# Side-chain swaps in a minibinder against S-adenosylhomocysteine hydrolase

The target is a gammaproteobacterial protein annotated as S-adenosylhomocysteine hydrolase, and the sequence may represent a single domain.

Target sequence: MKTTYENSLKYKILNRIKNIPGNVVLHSDFENLGSYRQISRVLNIFLKEGRLAKISFGIYAKAELSEYIGETVLKTSFSIVAKEALNRLSVEWDLTAAQKNYNEGKTTQIPVHPSVRLKSRCRREFSFGNLSLRYENNIYAR

Starting minibinder, 64 residues: MDKKTKKFIKKIMDKGSKNFIAGEPSKKFLEGLTPEELKIARDIMQKASSKKELRKKAKKLLNQ

Co-folded model of the target and the binder:
């Protein structure tokens, strides 16, 4: 049986997740609700339930369990979620040259890998399953 | 899994990567999908980083 405090904390965190705009949830979004360990325990429950997916240390995406493939899936594309995560971290980024060329009609080749060009320093790795965010310009990544 | 779902999964397998822009399904492909078809498409396509992985995932579903 779960404690009354744990059930209350789970409810408070779940309710705050619903009120966070966009798809990204940070561990630090809940830091005033409990201890780091207590918050981590609740977020791990949501990972197991498929309500969240972990995309980097302390960074989560809103998710659900797929009735069709039996796995946790994001509610939108990983590329969108990863870019939202960079924004939450105040990391500046731009479209890659390949994406700009496609948008401008200079190529018909669709860029299929999630990628950005960093414009400020970021050493974070973002992943979901076999997907990862690629950085076009490495002078800002490490 | 019913015949409509299987036919749609085969369609995704054959056309999957052509419908992505920077790891996202194209707006044109998503238009006209039923809510169920849209959900299936997003679930399968999310976790594939290549045409090979997309085809492998779709084949696994078709063989279940």
């Amino acid at each position: 049986m779960k404690t009354t405090y744990e059930n209350s904390l789970k409810y408070k965190i779940l309710n705050r997740i619903k009120n966070i705009p966009g798809n990204v949830v940070l561990h630090s979004d809940f830091e005033n609700l409990g201890s780091y360990r207590q918050i981590s325990r609740v977020l791990n429950i949501f990972l197991k339930e498929g309500r969240l997916a972990k995309i980097s240390f302390g960074i989560y995406a809103k998710a659900e369990l797929s009735e069709y493939i039996g796995e946790t899936v994001l509610k939108t594309s990983f590329s969108i979620v990863a870019k939202e995560a960079l924004n939450r971290l105040s990391v500046e980024w731009d479209l890659t040259a390949a994406q700009k060329n496609y948008n401008e009609g200079k190529t018909t080749q669709i860029p299929v890998h999630p990628s950005v060009r960093l414009k400020s320093r970021c050493r974070r790795e973002f992943s979901f399953g076999n997907l990862s965010l690629r950085y076009e310009n490495n002078i800002y990544a490490r | 899994m019913d015949k409509k779902t299987k036919k749609f999964i085969k369609k995704i397998m054959d056309k999957g990567s052509k419908n992505f822009i920077a790891g996202e399904p194209s707006k044109k492909f998503l238009e006209g999908l039923t809510p169920e078809e849209l959900k299936i498409a997003r679930d399968i396509m999310q976790k594939a980083s290549s045409k090979k992985e997309l085809r492998k995932k779709a084949k696994k579903l078709l063989n279940q």

The site comprises the target's strands and loops from Glu64 to Ser77, together with loops around Ile110 and Phe128. None of these binders has been made or assayed, so all structures and outcomes are computed. Each design carries one swap and is compared with the template, the best design so far, which changes only when a swap is carried forward.

## Helix 2 and the turn into helix 3

Asp43Met may render the binder far less potent at binding the target than the template. In helix 2, binder Asp43 hydrogen-bonds to target Ser66 and rests against Ser66, Ile69 and Val73. Methionine is longer and a poor partner for a hydroxyl, which may explain why this design has no reliable modelled placement.

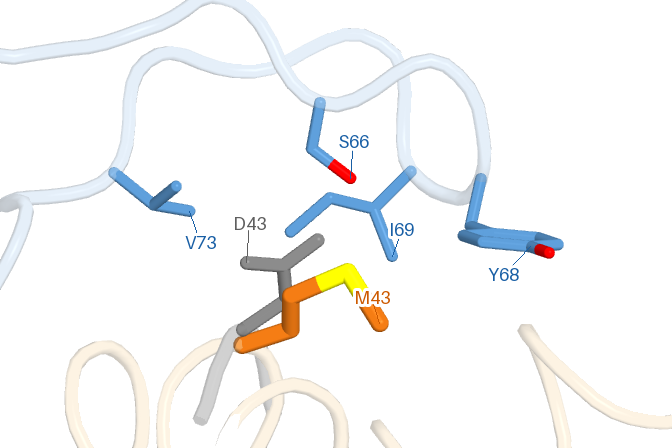
Asp43Met, with the old side chain gray, the new one orange, and target Ser66, Tyr68, Ile69 and Val73 blue. The close-ups each come from a single predicted structure, whose polar contacts are dashed; the text follows the consensus of the predictions, so the two can differ.

Under Lys47Glu, predicted affinity hardly moves. Binder Lys47, in the loop after helix 2, forms a salt bridge with target Glu71, bonds to the Thr72 backbone and touches Phe128. Glutamate puts a like charge near Glu71 but lies against Phe128 and Gly129, suggesting that this salt bridge is dispensable.

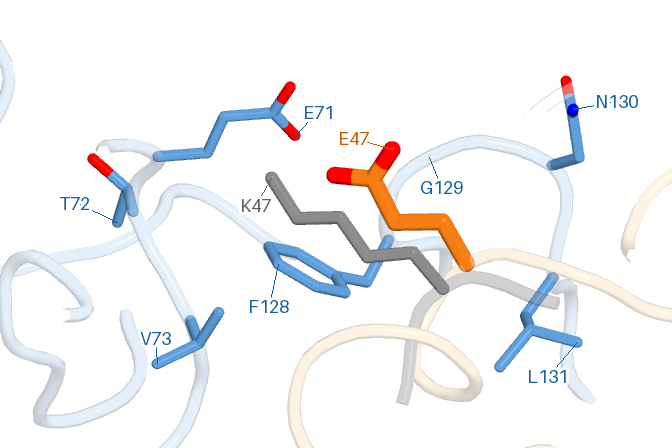
Lys47Glu beside target Glu71, Thr72, Phe128 and Gly129.

Asp43Pro pushes predicted binding sharply downward. The binder loses its well-defined position over target Ser66, Ile69 and Val73. Proline may distort helix 2, but it also shares with methionine the loss of the carboxylate, the likelier common cause.

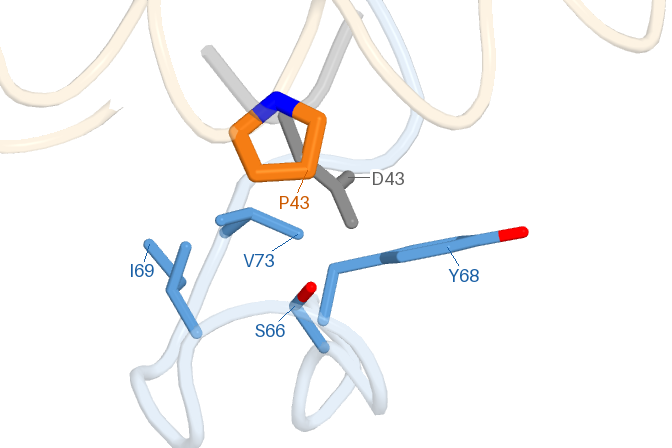
Asp43Pro beside target Ser66, Ile69 and Val73.

If Glu53Asp were made, binding would probably be about the same. Binder Glu53, in helix 3, touches and hydrogen-bonds to target Asn130, whereas the shorter aspartate makes no lasting contact. That bond appears to contribute little.

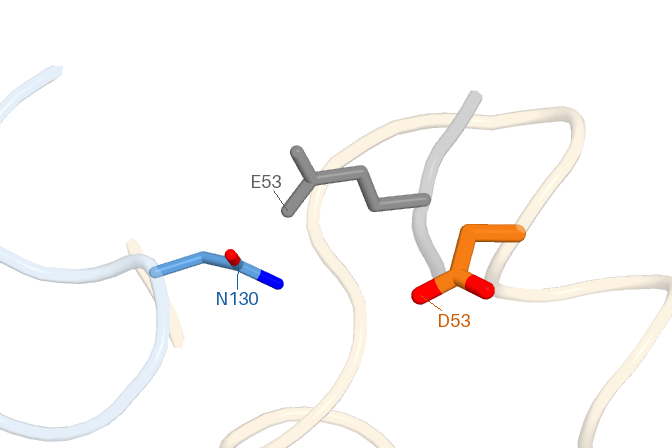
Glu53Asp beside target Asn130.

Glu53Phe is predicted to make the binder less potent. The glutamate that reaches target Asn130 gives way to an aromatic ring, and the binding mode becomes uncertain. Since aspartate gives up the same contact harmlessly, bulk or loss of charge is the more plausible cause.

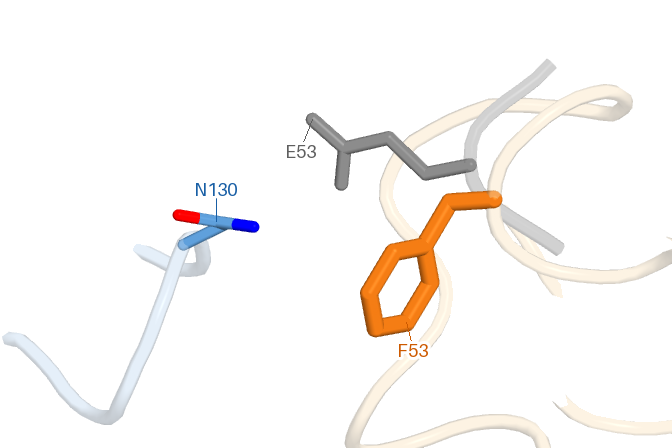
Glu53Phe beside target Asn130.

Under Gln46Asp, computed affinity falls steeply. Binder Gln46, in helix 2, lies against target Val73 and Leu74 and hydrogen-bonds to the Leu74 backbone. Aspartate yields no dependable complex, perhaps because this strand needs a neutral partner able to donate a hydrogen bond.

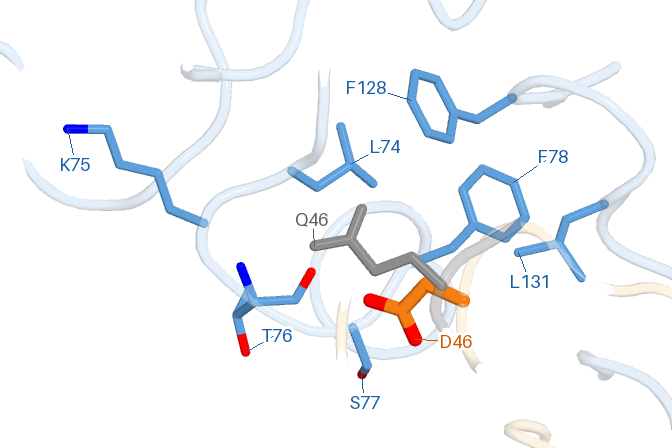
Gln46Asp beside target Leu74, Thr76 and Phe128.

## The loop after helix 2

Ala48Val pushes predicted binding strongly upward and is carried forward. Both side chains only graze target Leu131. Elsewhere, binder Lys47 gains packing against target Glu71, as does binder Ser49 against target Asn130. Binder Glu24 loses its hydrogen bond to target Ser77, and binder Glu53 its packing against Asn130. Branched valine may restrict the loop to a favorable shape, since its own contact does not explain the gain.

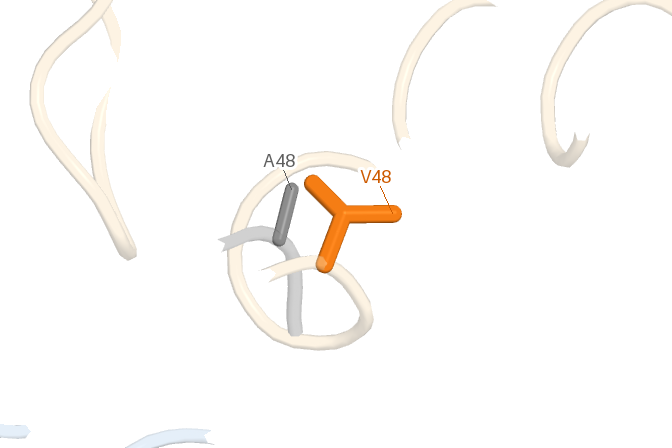
Ala48Val, with no target residue near enough to draw.

If Lys47Tyr were made, binding would probably be severely compromised. Tyrosine keeps lysine's contacts with target Ile69, Glu71 and the Thr72 backbone, apart from the salt bridge, and adds Phe128, Gly129 and Asn130. However, binder Ile21, Ala22 and Ser49 lose contacts with target Ile110, Val112 and Asn130, respectively. Accommodating the ring may shift the rest of the binder.

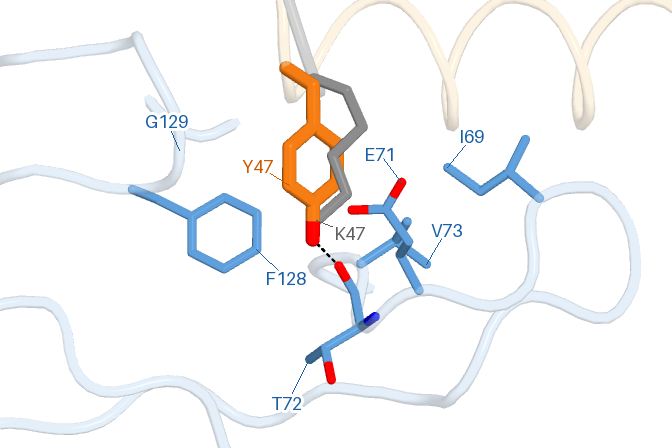
Lys47Tyr beside target Ile69, Glu71, Thr72 and Phe128.

Lys47His is expected to leave the binder less potent than the template. Histidine trades the salt bridge with target Glu71 for a hydrogen bond, keeps the Thr72 bond and touches Phe128 in place of Ile69. Binder Ala22 again loses its backbone bond to target Val112, consistent with a ring disturbing the wider fit.

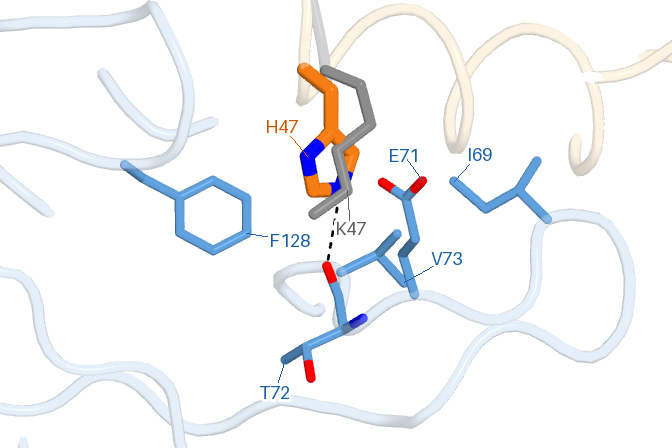
Lys47His beside target Glu71, Thr72 and Phe128.

## Helix 2 and the loops on either side

Under Leu38Gln, modelled affinity moves upward, and the swap joins Ala48Val in the template. Neither side chain at this helix 2 position contacts the target consistently. Binder Ala22 gains packing against target Val112 and His113, while binder Lys47 shifts its packing from target Ile69 and Glu71 to Phe128. The benefit of the polar residue is presumably indirect.

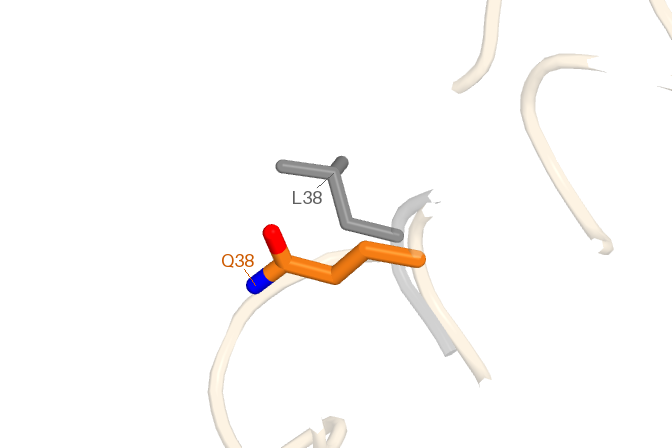
Leu38Gln, with no target residue near enough to draw.

Lys47Phe pushes predicted binding downward. Phenylalanine sits against target Val73 and Phe128 and retains the backbone bond to Asn130, but gives up lysine's contacts with Glu71, Thr72 and Gly129. Binder Ser49 also parts from target Asn130. As glutamate is tolerated here, the ring is a likelier cause than the missing positive charge.

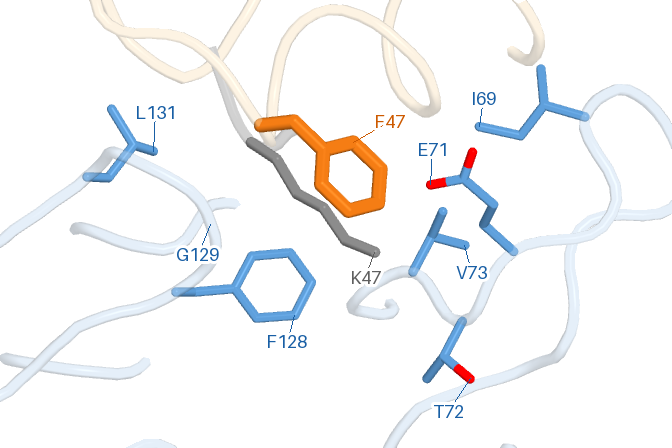
Lys47Phe beside target Glu71, Val73 and Phe128.

If Ser17Val were made, binding would probably be improved, and this design becomes the template. This loop position has no persistent target contact before or after. Binder Thr5 gains contact with target Tyr68, and binder Lys47 loses its bond to the target Thr72 backbone. These changes do not clearly explain the gain.

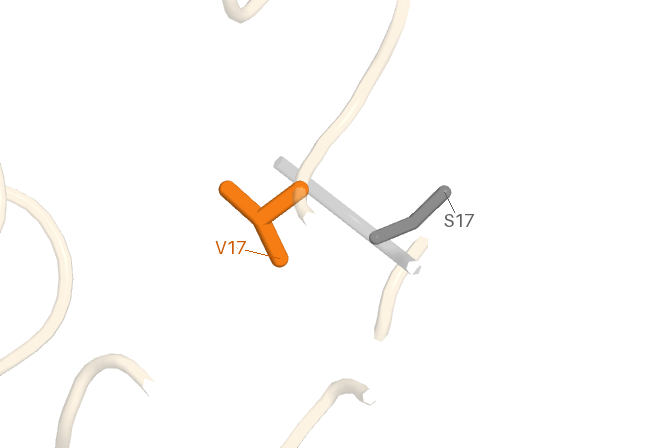
Ser17Val, with no target residue near enough to draw.

Lys47Arg is predicted to leave the binder about equally potent, so lysine stays. Arginine preserves the contacts with target Phe128, Gly129 and Asn130 and restores the Glu71 salt bridge and Thr72 hydrogen bond. Those two polar contacts again seem to add little.

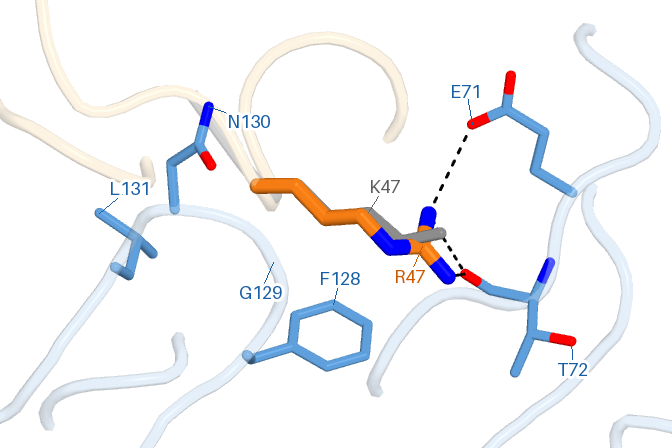
Lys47Arg beside target Glu71, Thr72, Phe128 and Asn130.

## Contacts with the target strands and the Val112 loop

Under Lys57Ile, predicted affinity drops sharply. Binder Lys57, in helix 3, forms a salt bridge with target Glu71, whereas isoleucine holds no target contact. Among other shifts, binder Asp43 approaches the like charge of target Glu64, and binder Thr5 and Phe20 leave target Tyr68 and Val112. Lys57 thus appears to be the important partner for Glu71.

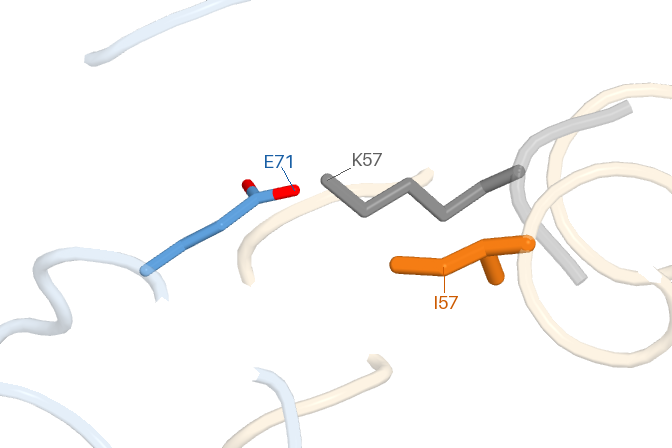
Lys57Ile beside target Glu71.

Phe20Met pushes computed binding far downward. The binder's loop residue Phe20 rests on target Val112, while methionine merely brushes Ile110. Binder Thr5 also loses target Tyr68. A flexible chain probably cannot replace the ring's broad, rigid hydrophobic surface.

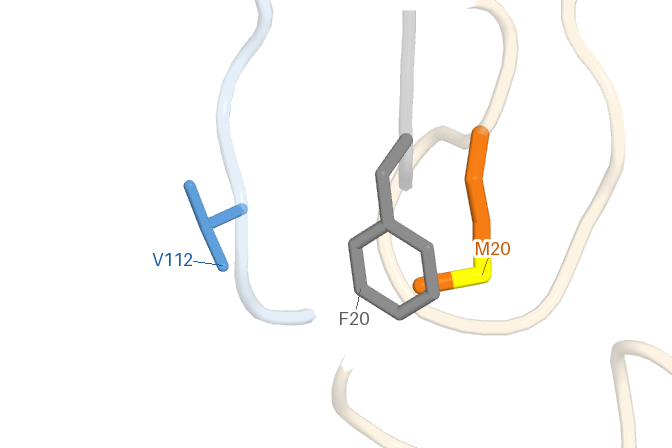
Phe20Met beside target Val112.

If Gly23Asn were made, binding would probably be greatly compromised. Glycine in this binder loop scarcely reaches target Leu131, and asparagine packs against it. However, binder Thr5, Glu24 and Lys47 lose target Tyr68, Ser77 and Phe128, respectively, and binder Asp43 nears target Glu64. The loop may need glycine's small size or backbone freedom.

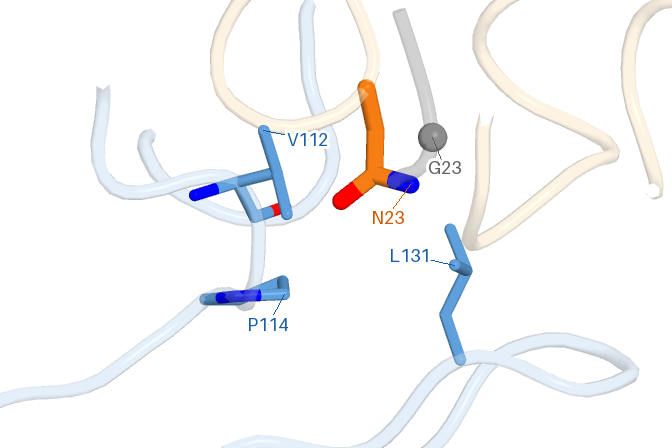
Gly23Asn beside target Val112, Pro114 and Leu131.

Ala22Asn is expected to render the binder far less potent. Binder Ala22 nestles against target Val112 and His113 and pairs with the Val112 backbone. Asparagine keeps that pairing and adds hydrogen bonds to target Gln99 and the Pro111 backbone, but loses the packing, and contacts rearrange across the interface. The extra bonds apparently cannot compensate for alanine's close fit.

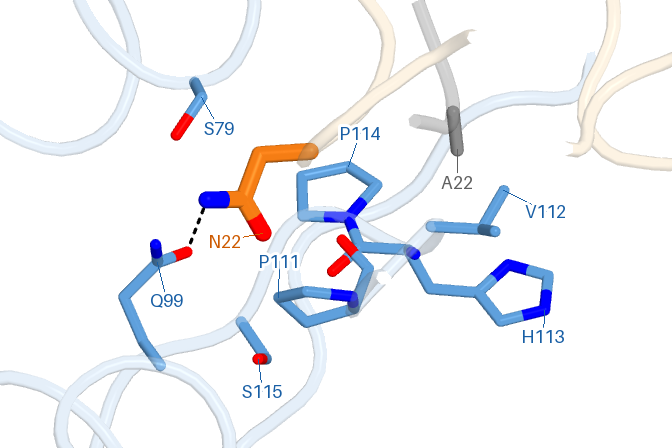
Ala22Asn, with the old binder laid onto the new pose, beside target Gln99, Pro111, Val112 and His113.

Under Gln46Glu, modelled affinity moves far downward. Glutamate retains glutamine's contacts with target Val73, Leu74 and Phe128, including a bond to the Leu74 backbone, although binder Glu24 loses target Ser77. The local contacts do not explain the drop. Together with Gln46Asp, it suggests that negative charge is costly against this largely nonpolar patch.

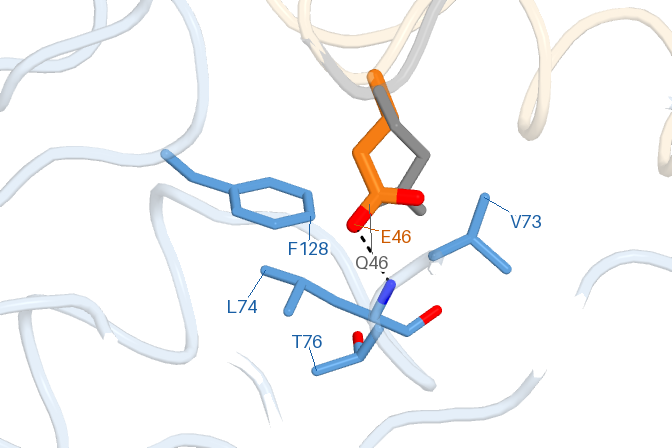
Gln46Glu beside target Val73, Leu74 and Phe128.

Ile21Asp pushes predicted binding steeply downward. Both side chains touch target Ile110, but a carboxylate is probably a poor match for that hydrocarbon surface. The neighboring binder loop residue Phe20 also loses target Val112, and binder Ser49 loses target Asn130.

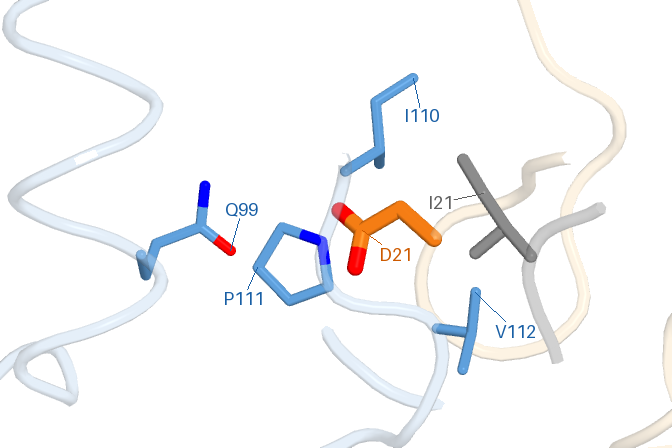
Ile21Asp beside target Ile110, Pro111 and Val112.

## The whole interface

The best design is Ser17Val/Leu38Gln/Ala48Val, which has a confidently modelled interface and is predicted to bind far better than the start.

Final sequence: MDKKTKKFIKKIMDKGVKNFIAGEPSKKFLEGLTPEEQKIARDIMQKVSSKKELRKKAKKLLNQ

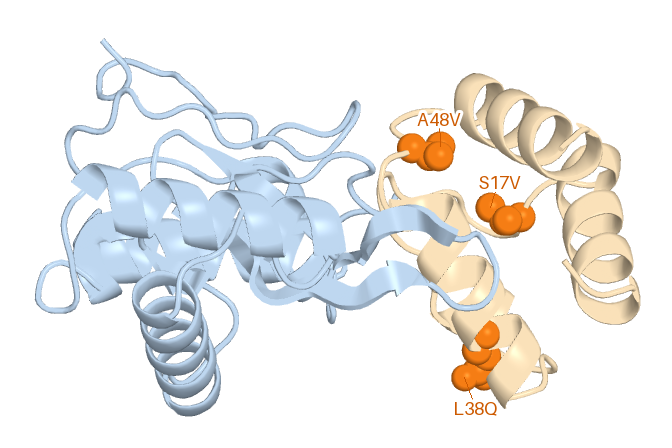
The final complex, with the target pale blue, the binder pale orange and the Ser17Val/Leu38Gln/Ala48Val side chains as orange spheres.

Along the target strands, the predictions favor three polar binder residues: Asp43 facing target Ser66, neutral Gln46 facing the Leu74 backbone, and positive Lys57 facing Glu71. Against target Ile110 to His113, they favor a binder loop with hydrophobic Phe20 and Ile21 followed by small Ala22 and Gly23. Binder position 47 accepts flexible side chains of either charge, and position 53 accepts either acid.

The predictions disfavor rings at binder positions 47 and 53, acids at 21 and 46, asparagine at 22 and 23, and removal of the charge at 43 or 57, even when a swap adds contacts. They favor keeping the main contact residues intact and placing Val17, Gln38 and Val48 at positions that touch the target little or not at all.